# Designing a nanobody against a Sphingomonadales chemotaxis protein

Target, a chemotaxis protein from Sphingomonadales (possibly a single domain): MSAPAISVASPELGEALAGELERASRLLGELAFELGSDETTLRRHLTGLQSIDHVTQIMLNIATVLRAGEGTDQLAGVTLEDVAGRLRASLN

Starting nanobody, numbered sequentially along the chain: QVQLVESGGGLVQAGGSLRLSCAASGSIFSALLMGWYRQAPGKQRELVATIFSGGNTGYADSVKGRFTISRDNAKNTVYLQMNSLKPEDTAVYYCRHLLYDGGDWEIYWGQGTQVTVSS

Predicted structure:
């Protein structure tokens, strides 16, 4: 078992880290908005937009974990199966 | 075949609110990017708001803080809540979505709904 790998030093640090992930997600949303403003650019970068969406979901899932309190299932709010699977594996 | 149908437009006084809906029907297997454009008379069409399948949103600077895009996956419907409306928001509003219809990822447009904001 590795408690330090999942436990943050304080709830305040966990909240701060989650906030930074949310800020990063919003920056990616702004980039995606610009890429979506032109139809030719949108079609050219379809794969890139899919990647931006996936990275955003990963970051928001991690933010959810960081905000989950000790004494709860910290992975309950994780929606991506591959993220949930990798995180659960790291706990074994 | 996918169809997008906008509703909720109308005439409203400055400072008021409207909620637009964009209902999607047909063979929709996946969605990536959904959004709203608007075009005022004599002006270029502009992207107003977007929402990704994962929930991330983006907004034009002119509407930030006043407009909110959201969706209901169960109803295949995307909403645009427009608050604190200004005469400058007067335009035809179109939804545009990037959807996988089972064959390819395609861009679909609605026919538009008129929003008129009077002073």

All structures and binding outcomes here come from prediction, and none has been measured.

## Asn56→Leu/Gly58→Leu/Ile107→Leu

In the prediction, these mutations seem to hurt binding relative to the reference, the best design so far, which remains the starting nanobody. In CDR2, Leu56 still touches target Thr56 but cannot make asparagine's hydrogen bond to the backbone of target Ser25. Leu58 reaches target Gly29, Ala32 and Phe33, while binder Thr50 loses Phe33. In CDR3, Leu107 keeps target Glu39 but releases Leu42 and Arg43. The losses may outweigh the new packing.

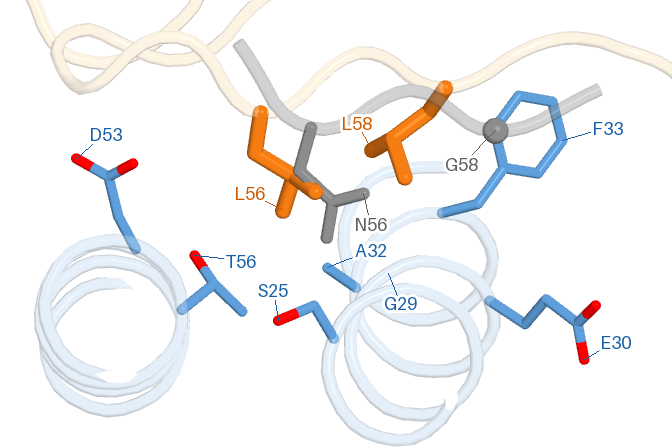
Asn56→Leu and Gly58→Leu near target Ser25, Gly29, Phe33 and Thr56, with old side chains gray, new ones orange and target residues blue. The close-ups each come from a single predicted structure, whose polar contacts are dashed; only those that persist from model to model count as bonds in the text.

## Met34→Asn/Phe52→Met/Asn56→Leu

If these mutations are made, predicted binding is better, and the variant becomes the reference. Leu56 again gives up the hydrogen bond, but now lies against target Ser25, Gly29 and Thr56. Met52 touches the same target residues as phenylalanine, Ala32, Leu49 and Asp53, while CDR1 position 34 makes no lasting contact before or after. Flexible methionine may fit the helical surface more easily, although no mutation can be credited alone.

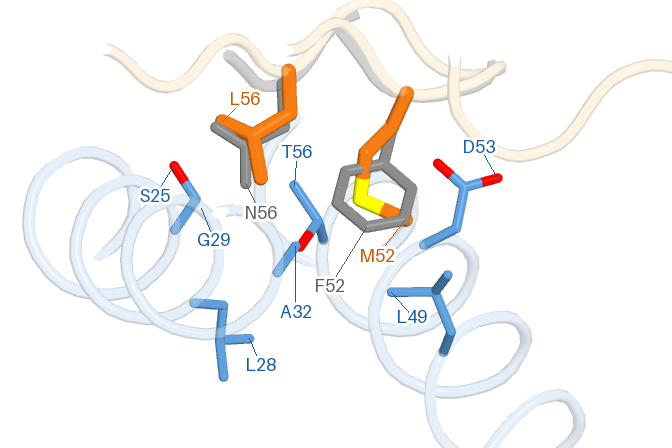
Asn56→Leu and Phe52→Met beside target Ser25, Gly29, Ala32, Leu49, Asp53 and Thr56.

## Gly54→Asp/Leu56→Trp

This pair in CDR2 strongly disfavors predicted binding, so the reference stands. Asp54 touches target Leu60 but loses glycine's backbone hydrogen bond to target Asp53. Trp56 leaves target Ser25 and Thr56 for Arg26, Gly29, Glu30 and Phe33. Despite some new CDR3 contacts, binder Met52, Leu98 and Trp105 each lose a target leucine, suggesting that the larger side chains disturb the wider fit.

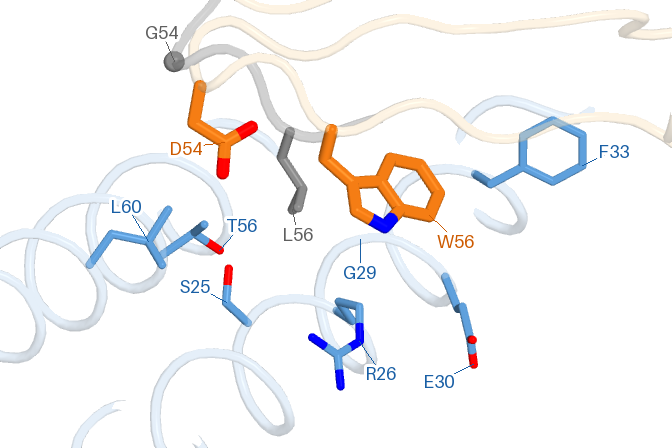
Gly54→Asp and Leu56→Trp among target Arg26, Gly29, Glu30, Phe33 and Leu60.

## Leu32→Met/Gly54→Ser

Should these mutations be made, recognition of the target is expected to stay about the same, and the reference is kept. Met32 in CDR1 meets target Leu49 and Gln50, as leucine does. Ser54 preserves the backbone bond to target Asp53, adds another through its hydroxyl, and touches target Thr56 and Gln57. Binder Trp105 loses target Leu46, which may offset these gains.

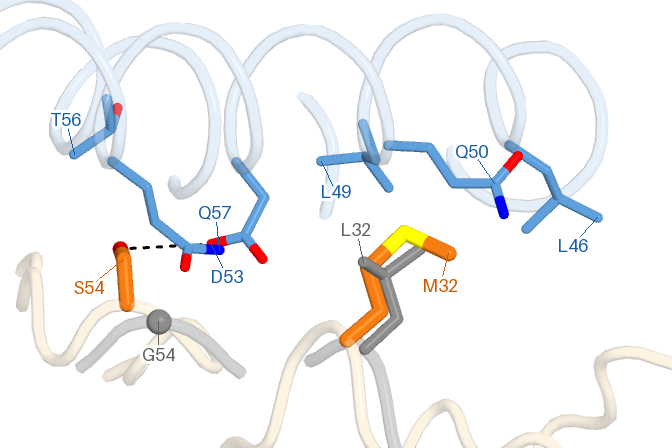
Leu32→Met and Gly54→Ser beside target Leu49, Gln50, Asp53, Thr56 and Gln57.

## Leu33→Tyr/Thr57→Tyr

Predicted binding with these tyrosines holds, leaving the reference unchanged. Leu33 in CDR1 touches only target Leu49, whereas Tyr33 also reaches target Ala32, Gly36 and Leu42 and hydrogen-bonds to the backbone at Ala32, Phe33 and Gly36. Binder Met52 loses target Ala32, and position 57 only grazes target Gly29 either way. The richer contacts do not explain the unchanged outcome.

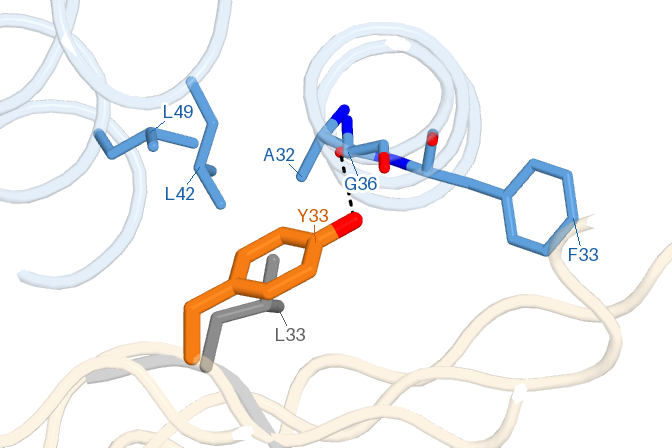
Leu33→Tyr among target Ala32, Phe33, Gly36, Leu42 and Leu49.

## Gly54→Asp/Ile107→Leu

This combination seems to hurt binding in the model and is dropped. Asp54 hydrogen-bonds to target Thr56 and touches Gln57, but it loses the backbone bond to target Asp53 and brings a negative charge close to that carboxylate. Leu107 adds target Leu42 to isoleucine's contacts with Glu39 and Arg43. Charge repulsion is a plausible cost, though it is not tested separately.

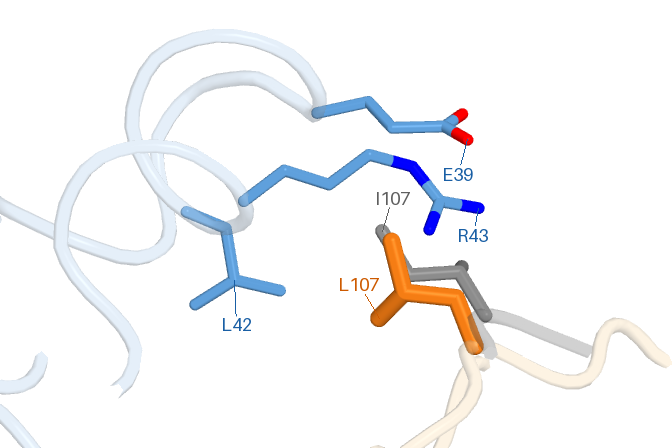
Ile107→Leu beside target Glu39, Leu42 and Arg43.

## Thr50→Trp/Met52→Lys

If these CDR2 mutations are made, predicted binding is far poorer, so the reference stays. In the reference, Thr50 rests on target Phe33 and Met52 on target Ala32, Leu49 and Asp53. The variant cannot be placed reliably on the target, so its contacts are unknown. A bulky ring and a charged amine may be too much for this largely nonpolar patch.

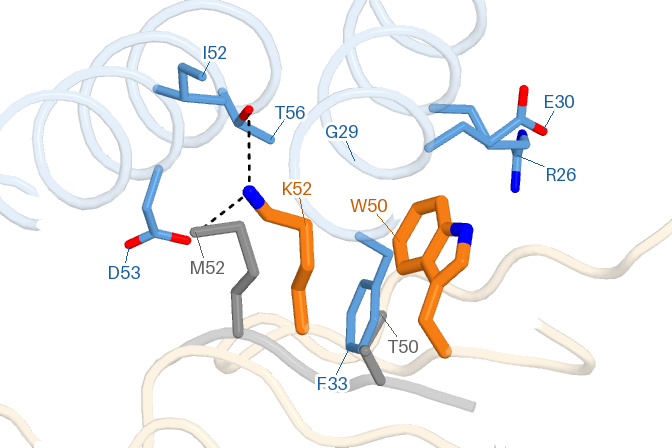
Thr50→Trp and Met52→Lys with target Gly29, Phe33, Ile52 and Asp53.

## Ser53→Pro/Gly54→Ala

These neighboring mutations in CDR2 favor predicted binding and give a new reference. Pro53 trades serine's hydrogen bond to target Asp53 for packing against it. Ala54 retains the backbone bond to that aspartate and adds contact with target Thr56 and Gln57. Proline and alanine both restrict the backbone more than the residues they replace, so the loop may be better held in its bound shape.

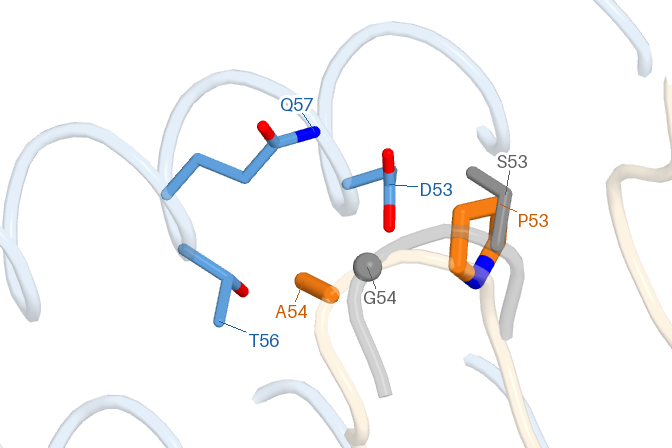
Ser53→Pro and Gly54→Ala against target Asp53, Thr56 and Gln57.

## Ala54→Asp/Leu56→Ile

Should this pair be introduced, predicted recognition continues much as before, and the reference is retained. Asp54 again loses the backbone bond and sits near target Asp53, while hydrogen-bonding to target Thr56 and touching Leu60. Ile56 keeps target Ser25 and exchanges Leu28, Gly29 and Thr56 for Leu60. Binder Met52 gains target Ile52. Any penalty for aspartate therefore appears to depend on its surroundings.

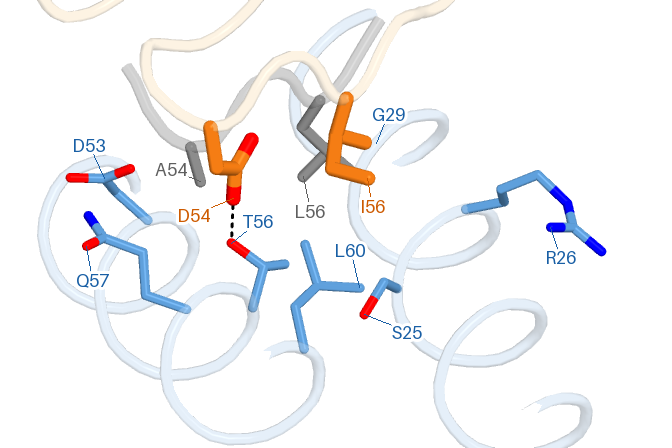
Ala54→Asp and Leu56→Ile near target Ser25, Asp53, Thr56 and Leu60.

## Thr50→Ile/Trp105→Glu

Predicted binding with these mutations improves, and both are carried into the new reference. Ile50 extends threonine's contact with target Phe33 to Ala32, which binder Met52 releases. Glu105 in CDR3 keeps tryptophan's contact with target Leu46 and adds a salt bridge to target Arg43. Binder Leu32, Leu47 and Ala60 gain packing, while Tyr37 and Arg96 lose hydrogen bonds to the backbone of target Gly36. Nonpolar fit and charge pairing may both contribute.

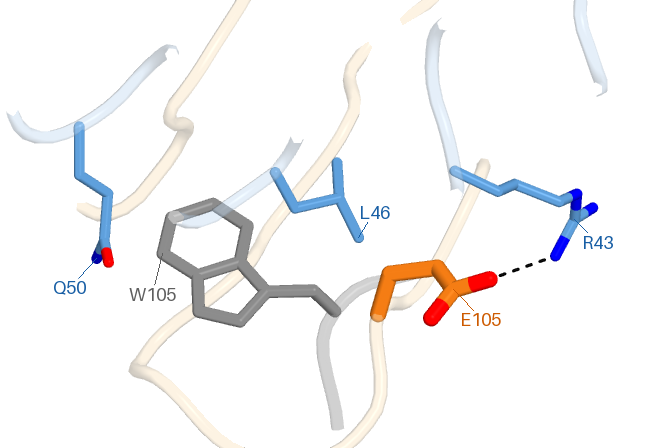
Trp105→Glu beside target Arg43, Leu46 and Gln50.

## Ala54→Pro/Tyr100→Leu

These mutations seem to hurt predicted binding severely and are discarded. Proline has no amide hydrogen to donate, and Pro54 loses the backbone bond to target Asp53, touching only Gln57. In CDR3, Tyr100 contacts target Leu46 and Gln50 and hydrogen-bonds to Thr47, but Leu100 keeps only Gln50. The salt bridge from binder Arg96 to target Glu39 also disappears. Both loops appear to lose anchoring points.

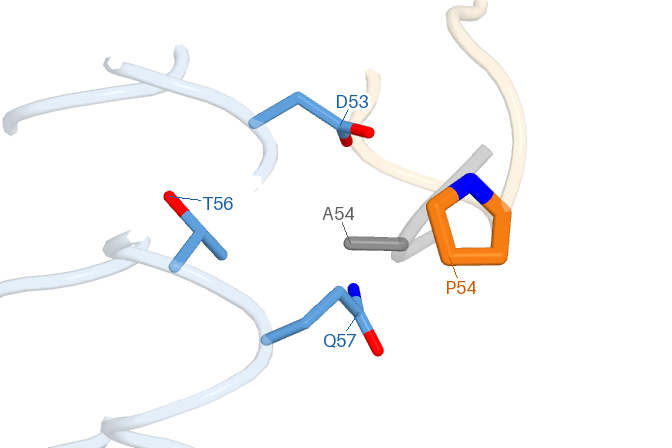
Ala54→Pro near target Asp53, Thr56 and Gln57.

## Pro53→Ser/Gly58→Leu

If these mutations are made, predicted binding is comparable, and the reference is unchanged. Ser53 hydrogen-bonds to target Asp53 through both backbone and side chain and touches Gln57. Leu58 rests on target Gly29, Glu30 and Phe33, a surface glycine scarcely reaches. The nanobody shifts, with binder Leu32 and Met52 leaving target Leu49 and binder Leu33 meeting it. The new arrangement seems to trade one set of contacts for another.

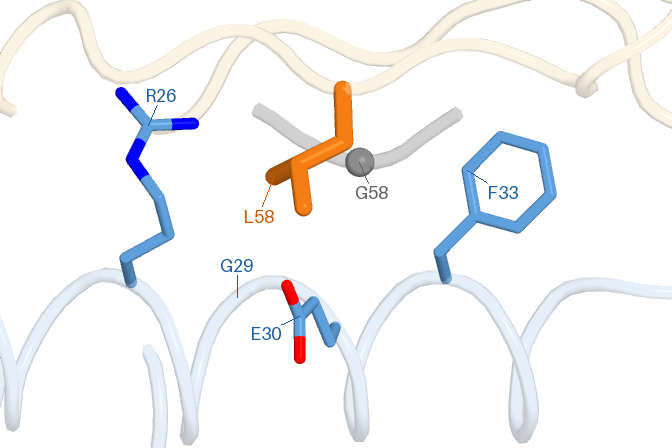
Gly58→Leu beside target Arg26, Gly29, Glu30 and Phe33.

## Ile50→Thr/Met52→Phe

Restoring these starting residues in CDR2 strongly disfavors predicted binding, so the reference stands. Thr50 loses target Ala32 and only brushes Phe33. Phe52 picks up Ala32 while keeping methionine's contacts with target Leu49 and Asp53. The result suggests that the aromatic ring cannot compensate for weaker nonpolar cover of target Phe33, or itself fits less well.

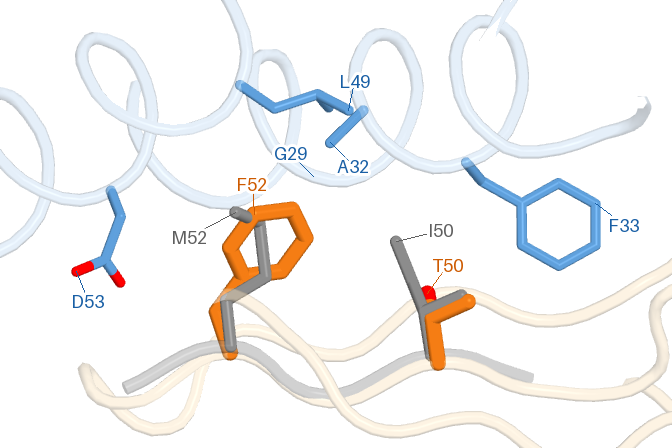
Ile50→Thr and Met52→Phe among target Ala32, Phe33, Leu49 and Asp53.

## Gly58→Leu/Tyr59→Glu

Should these mutations be made, recognition is predicted to deteriorate sharply, and neither is kept. Leu58 again meets target Gly29, Glu30 and Phe33, while position 59 hardly reaches Phe33 with either side chain. Binder Ala54 loses its bond to target Asp53, and binder Leu32 and Met52 lose target Leu46 and Leu49, respectively, despite gains elsewhere. Since Leu58 is tolerated alongside Ser53, the cost may arise from Glu59 or from a different CDR2 context.

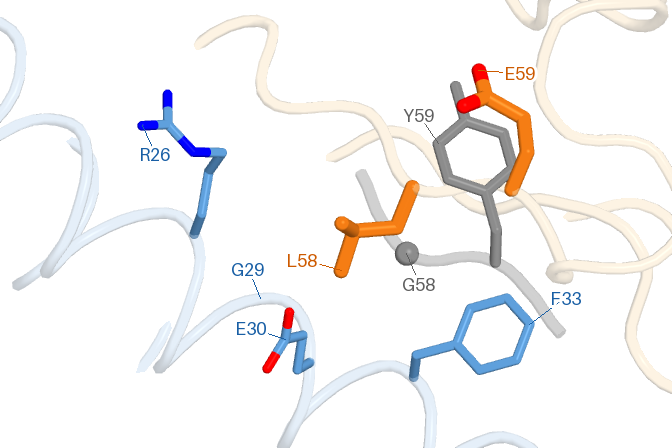
Gly58→Leu and Tyr59→Glu near target Gly29, Glu30 and Phe33.

## Leu32→Phe/Tyr100→Arg

Predicted binding with this pair worsens greatly, leaving the reference in place. Phe32 keeps target Leu49 and Gln50 but loses Leu46. Arg100 merely skims target Leu46, Thr47 and Gln50, where tyrosine packs and hydrogen-bonds. The salt bridges from binder Arg96 and Glu105 both break, although Ile107 gains contact with their target partners, Glu39 and Arg43. Weaker packing around target Leu46 may unsettle CDR3.

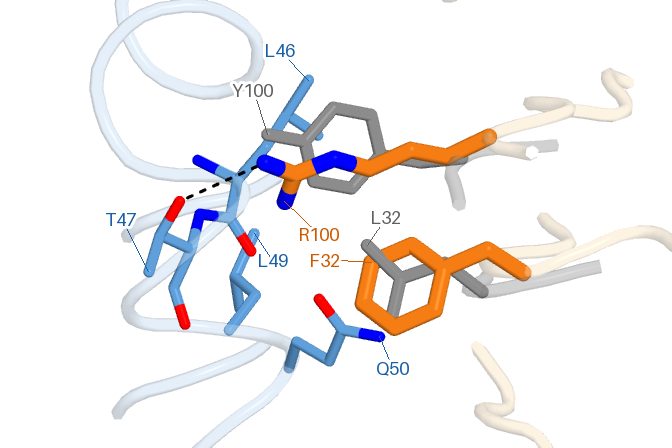
Leu32→Phe and Tyr100→Arg beside target Leu46, Thr47, Leu49 and Gln50.

## Met52→Phe/Glu105→Trp

These reversions seem to hurt binding badly in the model and are not adopted. Phe52 again adds target Ala32. Trp105 still touches target Leu46 but cannot form the salt bridge to Arg43. Binder Arg96 also loses its bridge to target Glu39, and binder Tyr100 loses target Thr47 and Gln50. Glu105 may help position CDR3, but both variants that restore Phe52 fare much worse, so that mutation could share the responsibility.

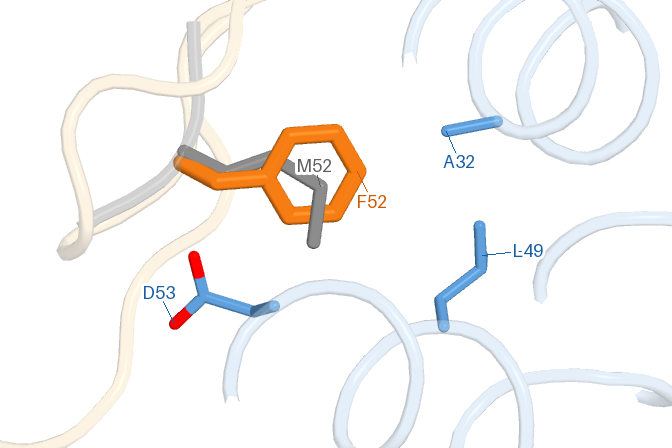
Met52→Phe beside target Ala32, Leu49 and Asp53.

## The resulting design

The best design carries Met34→Asn/Thr50→Ile/Phe52→Met/Ser53→Pro/Gly54→Ala/Asn56→Leu/Trp105→Glu. It is predicted to bind far better than the starting nanobody, and its interface is modelled with confidence.

Final sequence: QVQLVESGGGLVQAGGSLRLSCAASGSIFSALLNGWYRQAPGKQRELVAIIMPAGLTGYADSVKGRFTISRDNAKNTVYLQMNSLKPEDTAVYYCRHLLYDGGDEEIYWGQGTQVTVSS

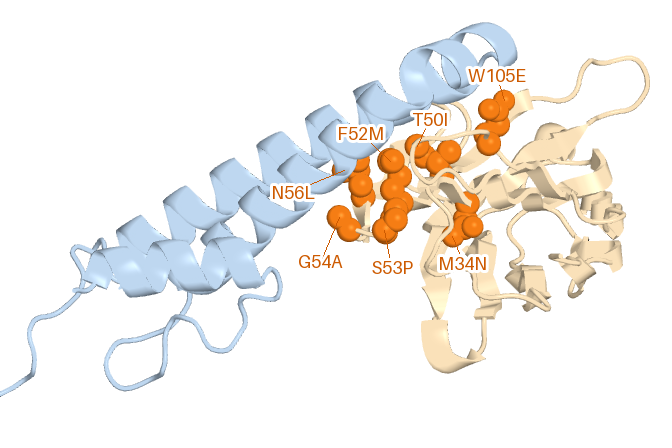
The final complex, with the target pale blue, the nanobody pale orange and side chains that differ from the start as orange spheres.

## What the target wants from a binder

The predictions favor medium-sized nonpolar side chains across the target's helical face. Binder Ile50 covers target Ala32 and Phe33, with framework Leu47 and Ala60 also on Phe33. Binder Met52 and Leu32 share target Leu49, Leu98 covers target Leu42 and Leu46, and Leu56 lies along target Ser25, Leu28, Gly29 and Thr56. Near target Asp53, the favored arrangement is binder Pro53 followed by a small residue, Ala54, that preserves the backbone hydrogen bond.

Polar groups in the favored design have matching partners. Binder Glu105 pairs with target Arg43, Arg96 with target Glu39, and framework Lys64 with target Glu30. Binder Tyr100 combines ring packing on target Leu46 and Gln50 with a hydrogen bond to Thr47.

The predictions disfavor combinations that place aromatic bulk at binder positions 32, 50, 52 or 56, lysine at 52, proline at 54, glutamate at 59 or leucine at 107, as well as those that replace Tyr100. Variants with Asp54 or Leu58 are at best neutral. Because the mutations always come in groups, these preferences are inferences, but together they suggest that an added contact is worth little if it displaces the existing packing and polar anchors.